The target is the transcriptional regulator WhiB from Actinomycetes.

Target sequence: MDWKLDAACQGEDPERFFPVGHSGSALLQEQQAKDVCRRCPVVEQCLAWAMDTRQEFGVWGGRNEDERRSMRRRAARQTRTDTSRS

Starting antibody Fv, numbered sequentially along each chain: VH: EVQLVQSGAEVKKPGSSVKVSCKASGYTFSKYVISWVRQAPGQGLEWMGEIFLNLGTIYYAQKFQGRVTITADESTSTAYMELSSLRSEDTAVYYCARQGKREKRFEYWGQGTLVTVSS VL: NFMLTQPHSVSESPGKTVTISCTRSSGSIDPRFVQWYQQRPGSAPTTVIYRPSNRPSGVPDRFSGSIDSSSNSASLTISGLKTEDEADYYCYSVDEELKQAVFGGGTKLTVL

A model of the two together, with the target as the first chain:
Amino acid sequence: MDWKLDAACQGEDPERFFPVGHSGSALLQEQQAKDVCRRCPVVEQCLAWAMDTRQEFGVWGGRNEDERRSMRRRAARQTRTDTSRS
Amino acid sequence: EVQLVQSGAEVKKPGSSVKVSCKASGYTFSKYVISWVRQAPGQGLEWMGEIFLNLGTIYYAQKFQGRVTITADESTSTAYMELSSLRSEDTAVYYCARQGKREKRFEYWGQGTLVTVSS
Amino acid sequence: NFMLTQPHSVSESPGKTVTISCTRSSGSIDPRFVQWYQQRPGSAPTTVIYRPSNRPSGVPDRFSGSIDSSSNSASLTISGLKTEDEADYYCYSVDEELKQAVFGGGTKLTVL
């Protein structure tokens, strides 16, 4: 899997992608991590991997943990709706 | 075990300055935000500002802009808050606090430092 | 810069339920940043709710948090009140644009 070798974050401090708390500094940290992801050529593969492996923390594929949780909840509701037809 | 230990109580005259220290232990100091919160007697909590060495950021509440200076010394794992041009209204307990990466809340608080400003 | 407005005090009997409100004055309340702190006299604050309904380990499940977007407010609900719940309660949020934290004015809870 060579998509990780092409990731824009390879040259960054890994801690940059794990915002600390809900503070002004953490908001800036998250924004900067998302900016790196925004210019990443494999951002979609990174997000898919984080969703598949259920990463609980950090910015992956341009999405924070709350955004990924919301995405999982929406996907689960759609599946439930599709399967509940009788 | 994470600990935040603050300097002792101080009595100050109006117009002077105070510098409160907050020594951190049990974690890598530069990797977490240290915040300063004060509480005047019988009053609510007021956020004063924060410092994050990993990102190189310092933010201040608008109310304290120009009077507060927050610094840190990574070699001693100590944060400092200095408040200048003190007035009687600055009499308060001053806390340092640290938020967590996984539980994003003020997880650890210092014991508080009482600063009394009186003539 | 916004304010978080709380009632100055609330009281209720043991075993009953109390709700403490926290209204944001401008801009939309953001569930991601809402936290609730309990403070007993002489002690530093402790977290009872963060984001806006999670409880730290050790906080009883009778403490709960919610958001009402229509009133631009957060609420802390304490059911099955005990005398040990008597404390001051503060809500907290972050001004995303100014990068500044905000505490509410605080609410004194009396358990009679």
């Amino acid at each position: 899997m060579d998509w990780k070798l092409d990731a824009a974050c390879q040259g960054e401090d890994p801690e940059r992608f794990f915002p600390v708390g809900h503070s002004g500094s953490a908001l800036l940290q998250e924004q900067q991590a998302k900016d790196v992801c925004r210019r990443c050529p494999v951002v979609e593969q990174c997000l898919a991997w984080a969703m598949d492996t259920r990463q609980e923390f950090g910015v992956w594929g341009g999405r924070n943990e709350d955004e990924r949780r919301s995405m999982r909840r929406r996907a689960a509701r759609q599946t439930r709706t599709d399967t509940s037809r009788s | 075990e994470v600990q935040l230990v603050q300097s002792g109580a101080e009595v100050k005259k109006p117009g002077s300055s105070v510098k409160v220290s907050c020594k951190a232990s049990g974690y890598t100091f530069s990797k977490y935000v240290i915040s300063w919160v004060r509480q005047a007697p019988g009053q609510g909590l007021e956020w004063m500002g924060e410092i994050f060495l990993n990102l190189g950021t310092i933010y201040y509440a608008q109310k304290f802009q120009g009077r507060v200076t927050i610094t840190a010394d990574e070699s001693t794992s100590t944060a400092y808050m200095e408040l200048s041009s003190l007035r009687s209204e600055d009499t308060a307990v001053y806390y340092c606090a640290r938020q967590g990466k996984r539980e994003k809340r003020f997880e650890y608080w210092g014991q508080g430092t009482l600063v009394t400003v009186s003539s | 810069n916004f304010m978080l407005t709380q009632p100055h005090s609330v009281s209720e009997s043991p075993g009953k339920t109390v709700t403490i409100s926290c209204t944001r004055s401008s801009g939309s309340i953001d569930p991601r940043f809402v936290q609730w702190y309990q403070q007993r006299p002489g002690s530093a604050p402790t977290t009872v709710i963060y984001r806006p309904s999670n409880r730290p380990s050790g906080v009883p499940d009778r403490f709960s948090g919610s958001i009402d977007s229509s009133s631009n407010s957060a609420s802390l609900t304490i059911s099955g009140l005990k005398t040990e719940d008597e404390a001051d309660y503060y809500c907290y949020s972050v001004d995303e644009e100014l990068k500044q934290a905000v505490f509410g004015g605080g609410t004194k809870l009396t358990v009679l």

Every structure and outcome here reflects a computed view of the interface, and none comes from a laboratory measurement.

Is predicted binding to the target preserved, improved or reduced following light-chain R32T + K99S? It is greatly reduced, and the starting design remains the reference, the best design so far. There, the backbone of light-chain R32 hydrogen-bonds to target H22, while light-chain K99 lies against target G24, L27 and L28. Serine lacks the long hydrocarbon stem that lets lysine cover leucines, which may contribute to the loss. The variant cannot be placed reliably on the target, however, and neither edit is tested alone.

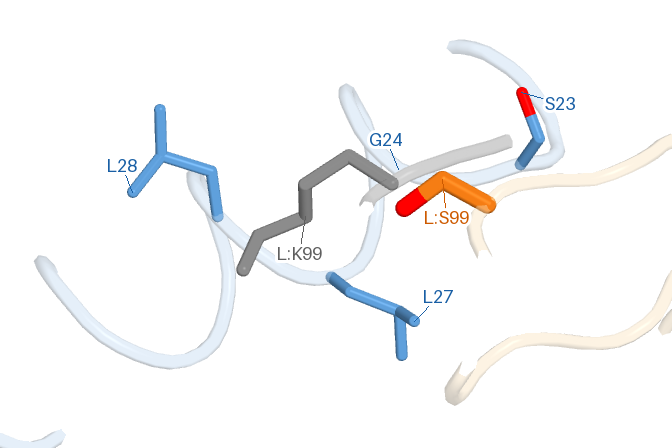
Light-chain K99S is shown near target S23, G24, L27 and L28, with the old side chain gray, the new one orange and the target residues blue. Only one of the repeated predictions is pictured each time, with dashes for its possible hydrogen bonds; the text counts only contacts that most of the models share.

Would heavy-chain K101N + light-chain Q35S disrupt binding to the target? Yes, the prediction is severe disruption, so both edits are dropped. Heavy-chain K101 forms a salt bridge with target E15 and rests against target V20, while light-chain Q35 only grazes target H22. The new contacts are uncertain. Asparagine gives up both the charge and the reach of lysine, though the shorter serine could matter too.

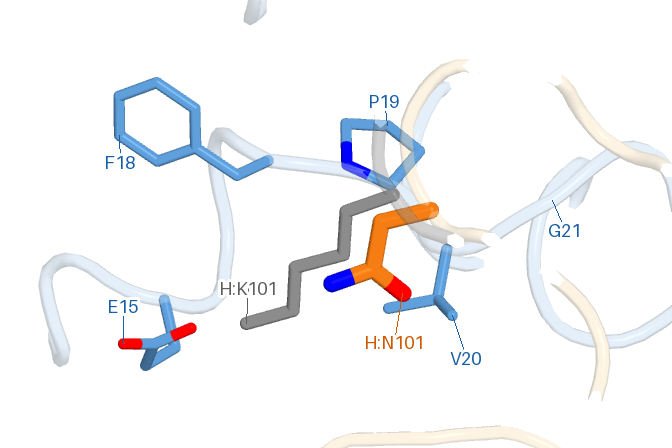
Heavy-chain K101N is overlaid on the reference pose beside target E15 and F18 to G21.

What is the net effect on binding when the reference is altered to give heavy-chain F52Y + N54H? A large net loss is predicted, and the reference stands. Heavy-chain F52 sits against target S25 and Q29, and heavy-chain N54 lightly brushes target D13 and E15. An added hydroxyl or a bulkier imidazole might crowd this part of CDR-H2, but there is no dependable model of the variant to show it.

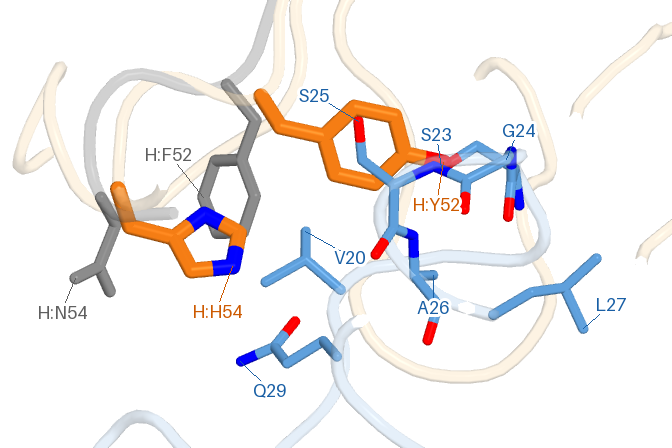
Heavy-chain F52Y + N54H is overlaid on the reference pose near target V20, S23 to L27 and Q29.

What does light-chain P31D do to the strength of the complex? It strengthens the modelled complex, and this variant becomes the reference. Neither proline nor aspartate makes a lasting contact with the target, so direct contacts do not explain the gain. Elsewhere, heavy-chain F52, L55 and Q99 gain contact with target V20, S25 and H22, respectively, while heavy-chain K31, Y32 and Y59 lose their close fit against target E15, V20 and S25. Removing a rigid proline may let CDR-L1 relax and the antibody settle differently.

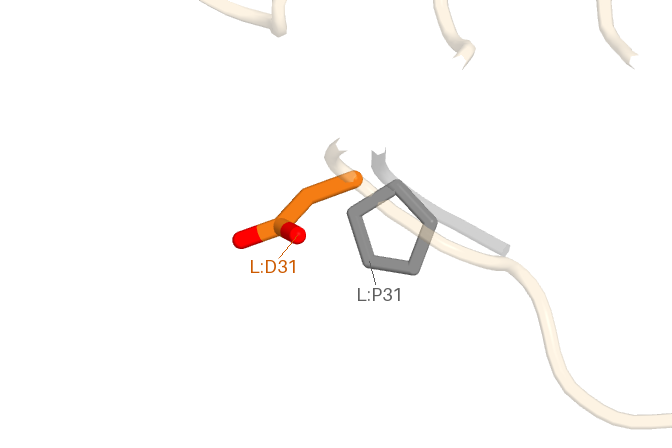
Light-chain P31D is shown with no target residue near enough to draw.

Is binding preserved, improved or reduced following heavy-chain R105E? Predicted binding is sharply reduced, and the edit is discarded. Heavy-chain R105 hydrogen-bonds to target H22 through its backbone, which glutamate could also do, so that bond alone does not explain why the variant lacks a reliable placement. The charge reversal may disturb the shape of CDR-H3.

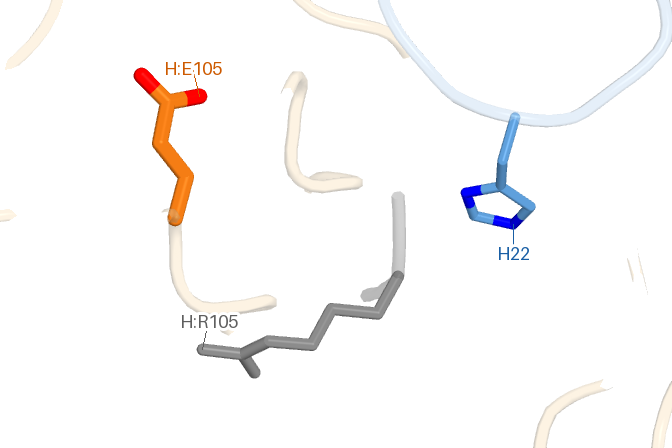
Heavy-chain R105E is superimposed on the reference pose next to target H22.

Would heavy-chain K104H disrupt binding? Yes, modelled binding suffers badly, leaving the reference unchanged. Heavy-chain K104 hydrogen-bonds to the backbone of target P19 and G21, a task suited to an amine on a long, flexible arm. Histidine's contacts cannot be assigned, but its shorter, stiffer side chain probably struggles to reach the same carbonyls.

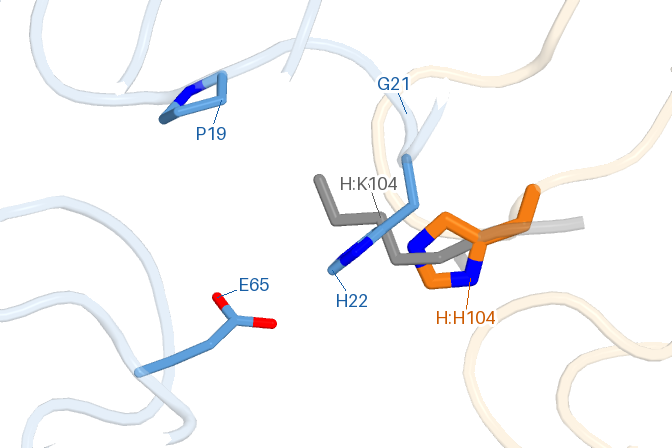
Heavy-chain K104H appears with target P19, G21, H22 and E65.

What is the net effect on binding of heavy-chain Q99F + R102P? The computed result is a large net loss, and neither edit is kept. Heavy-chain Q99 fits against target G21 and H22 and hydrogen-bonds to target H22 and S23, while heavy-chain R102 leans on target F57. No trustworthy arrangement emerges for the variant. Phenylalanine cannot supply glutamine's hydrogen bonds, and proline both removes a long side chain and constrains the loop, so either could be responsible.

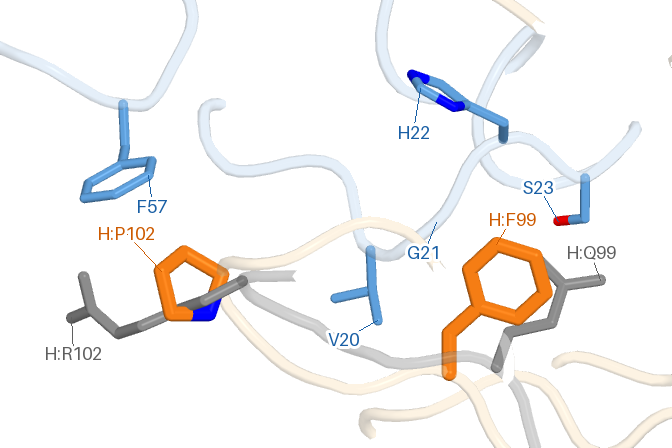
Heavy-chain Q99F + R102P appears with target V20 to S23 and F57.

What does heavy-chain G100R + light-chain K99Y do to the strength of the complex? It greatly weakens the predicted complex, so the reference holds. Heavy-chain G100 makes a backbone-to-backbone hydrogen bond with target G21, a close approach that may leave no room for arginine. Light-chain K99 lies along target G24, L27 and L28, where a rigid ring may fit less easily. Both explanations are tentative because the variant's position on the target is unresolved.

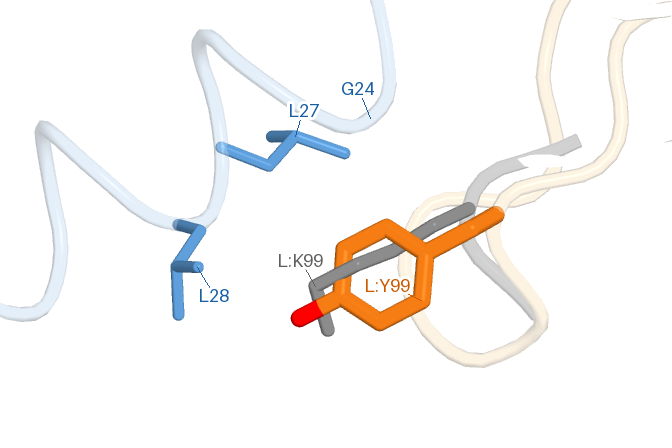
Light-chain K99Y is superimposed on the reference pose beside target G24, L27 and L28.

Is binding preserved, improved or reduced following heavy-chain Q99E + light-chain Y92H? It is predicted to fall steeply, and the pair is set aside. Both original residues touch target H22 and hydrogen-bond to it, whereas their replacements cannot be located with confidence. Glutamate loses glutamine's donor group and brings a charge, and histidine has less reach than tyrosine. Either change could unsettle the hold on target H22.

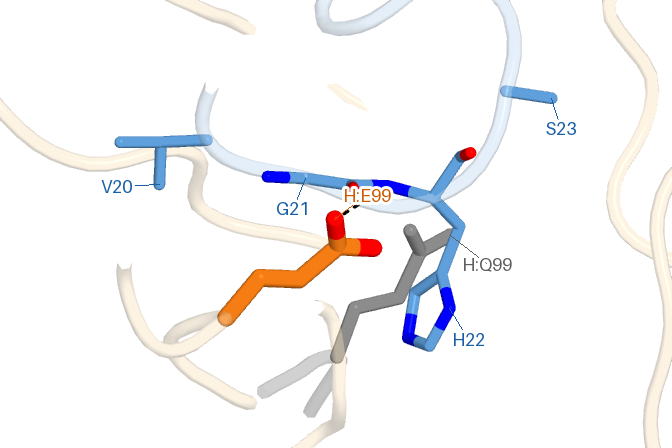
Heavy-chain Q99E is drawn with target V20, G21, H22 and S23.

Would light-chain Y92Q disrupt binding? Yes, severe disruption is expected, and the tyrosine stays. Light-chain Y92 offers target H22 both a surface to rest on and a hydrogen bond, and with glutamine the complex has no dependable geometry. Since glutamine can also form hydrogen bonds, this single edit suggests that polarity is insufficient without tyrosine's ring or length.

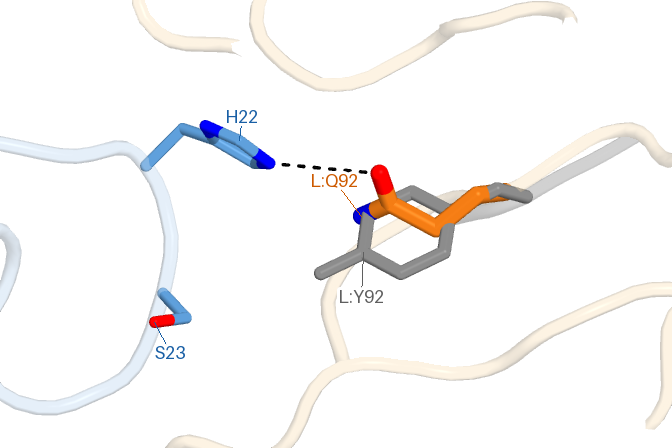
Light-chain Y92Q is drawn with target H22 and S23.

What is the net effect on binding when the reference takes on heavy-chain F52L + light-chain F33Y? A large net loss is computed, and both edits are dropped. Heavy-chain F52 presses against target V20 and S25, whereas leucine only skims target V20 and Q29. Light-chain F33 rests on target L27, whereas tyrosine makes just glancing contact with target H22 and L27. Heavy-chain L55 also loses contact with target S25 and L28, and heavy-chain T57 loses its hydrogen bond to target S25. This suggests a general loosening of CDR-H2, though the two edits cannot be separated.

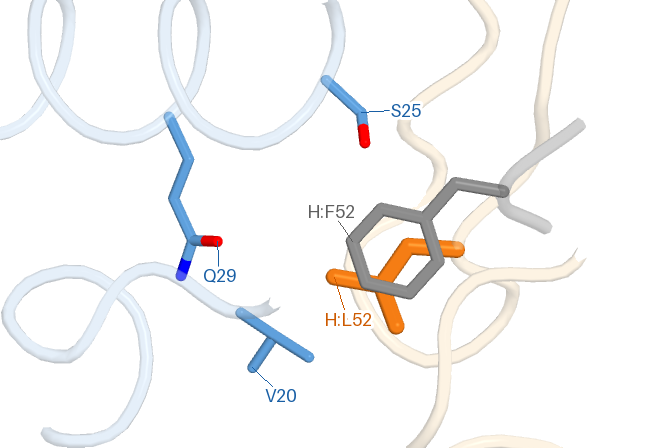
Heavy-chain F52L is shown beside target V20, S25 and Q29.

What does heavy-chain Y59F + light-chain F33N do to the strength of the complex? It strengthens the predicted complex, and both edits enter the reference. Heavy-chain Y59 lies against target G24 alone, while phenylalanine also covers target S25 and L28, perhaps because a ring without a hydroxyl sits more easily beside leucine. Light-chain N33 gives up the old contact with target L27 and only brushes target D66. Heavy-chain E50 gains contact with target S23 and G24, including a hydrogen bond to the latter's backbone. Meanwhile, heavy-chain K31 loses its salt bridge to target E15, and heavy-chain L55 leaves target S25 and L28. The gain belongs to the pair.

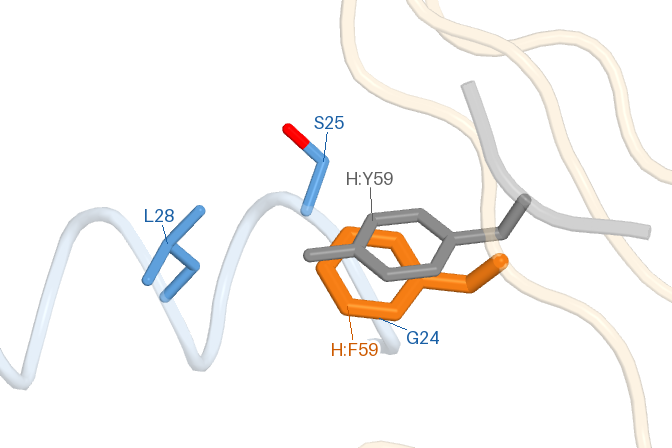
Heavy-chain Y59F is shown beside target G24, S25 and L28.

Is binding preserved, improved or reduced following heavy-chain Q99E + K101S? Modelled binding is greatly reduced, and the reference is retained. Heavy-chain E99 still meets target G21 and bonds to the backbone of target H22, but it loses glutamine's snug contact with that histidine and the hydrogen bond to target S23. Heavy-chain S101 scarcely reaches target V20, which lysine covers. A new contact between light-chain E96 and target L27 evidently does not compensate. Both edits plausibly loosen the grip on this target loop.

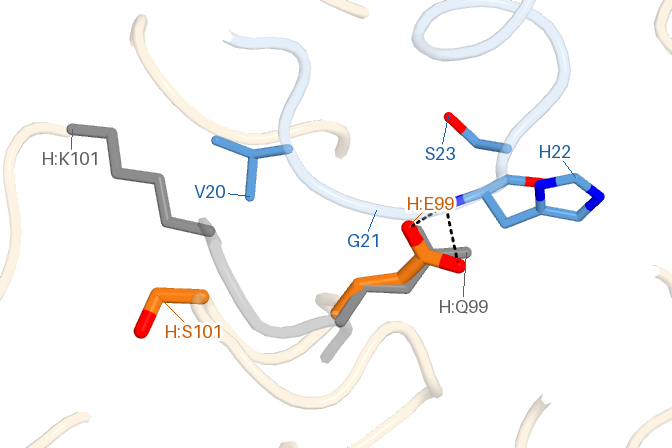
Heavy-chain Q99E + K101S appears with target V20 to S23.

Would light-chain N33F + P52D disrupt binding? No, it enhances predicted binding, and the variant becomes the reference. Where asparagine only grazes target D66, the restored light-chain F33 lies against target E65, D66 and R69, and its backbone hydrogen-bonds to target D66. The ring thus has different partners from its earlier one, target L27. Light-chain P52 has no lasting target contact, but aspartate forms salt bridges with target R69 and R73, which sit about a helical turn apart.

Nearby, the backbone of light-chain D30 gains hydrogen bonds to target R69 and S70, and light-chain R51 no longer sits close to the like charge of target R69. Heavy-chain K104 loses its bond to target P19, and light-chain K99 leaves target L28. Together, the edits appear to give a better match to the shape and charge of the arginine-bearing helix.

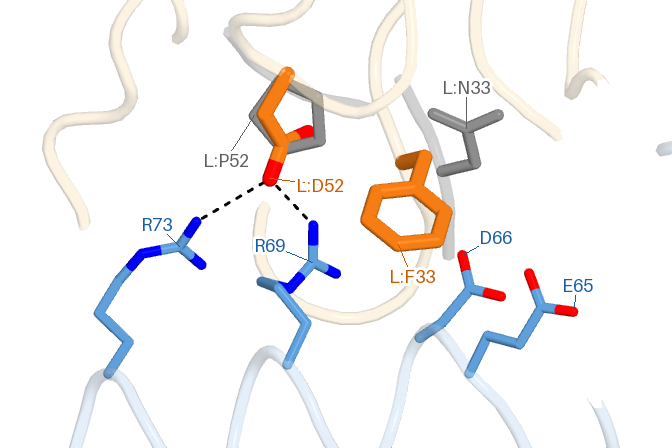
Light-chain N33F + P52D appears with target E65, D66, R69 and R73.

What is the net effect on binding of heavy-chain T57A + K101S? A net loss is predicted, and neither edit is carried forward. Heavy-chain T57 hydrogen-bonds to target S25, while alanine, lacking a hydroxyl, merely skims target S25 and L28. Heavy-chain K101 covers target V20 and makes a backbone hydrogen bond to target G21, while serine only brushes target P19 and V20. Hydrogen bonds from heavy-chain Q99 to target S23 and from light-chain Q35 to target H22 also disappear. Trimming these side chains seems to cost more than is recovered by new contacts, such as heavy-chain V33 with target V20.

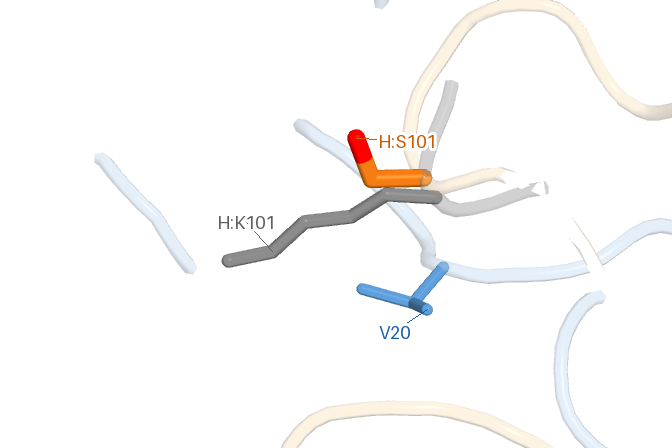
Heavy-chain K101S is drawn next to target V20.

The best design overall carries heavy-chain Y59F and light-chain P31D + P52D. Its predicted binding is far better than that of the start, and its interface is modelled with moderate confidence.

Final sequence: VH: EVQLVQSGAEVKKPGSSVKVSCKASGYTFSKYVISWVRQAPGQGLEWMGEIFLNLGTIFYAQKFQGRVTITADESTSTAYMELSSLRSEDTAVYYCARQGKREKRFEYWGQGTLVTVSS VL: NFMLTQPHSVSESPGKTVTISCTRSSGSIDDRFVQWYQQRPGSAPTTVIYRDSNRPSGVPDRFSGSIDSSSNSASLTISGLKTEDEADYYCYSVDEELKQAVFGGGTKLTVL

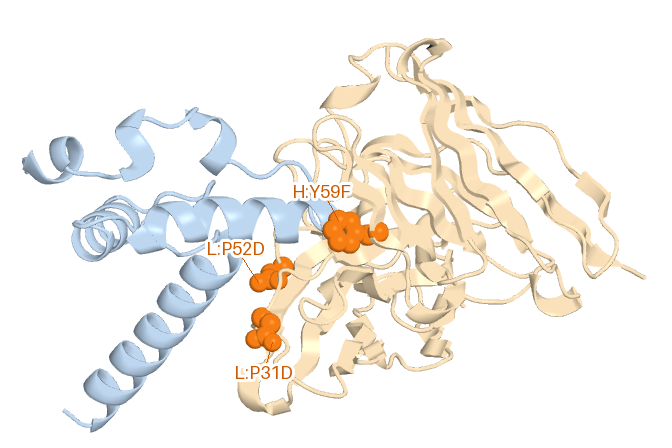
The whole final complex is shown with the target pale blue, the binder pale orange and the side chains that differ from the start as orange spheres.

The predictions favor a binder that holds the target loop from V20 to S23 closely, especially target H22. That calls for a neutral amide at heavy-chain 99, glycine at heavy-chain 100, long lysines at heavy-chain 101 and 104, arginine at heavy-chain 105 and tyrosine at light-chain 92. Single edits support the last three choices, while the others rest on contacts and paired edits.

Around target G24 and S25, the favored designs have hydrogen-bonding side chains at heavy-chain 50 and 57 and phenylalanines at heavy-chain 52 and 59, with light-chain K99 against target L27. Along the target helix from E65 to R73, the predictions favor phenylalanine at light-chain 33 together with aspartate at light-chain 52. Aspartate is also preferred to proline at light-chain 31, apparently for an indirect reason. The changes to avoid are shortening the side chains that reach the target loop, putting acids at heavy-chain 99 or 105, and adding bulk where CDR-H3 meets the target's backbone.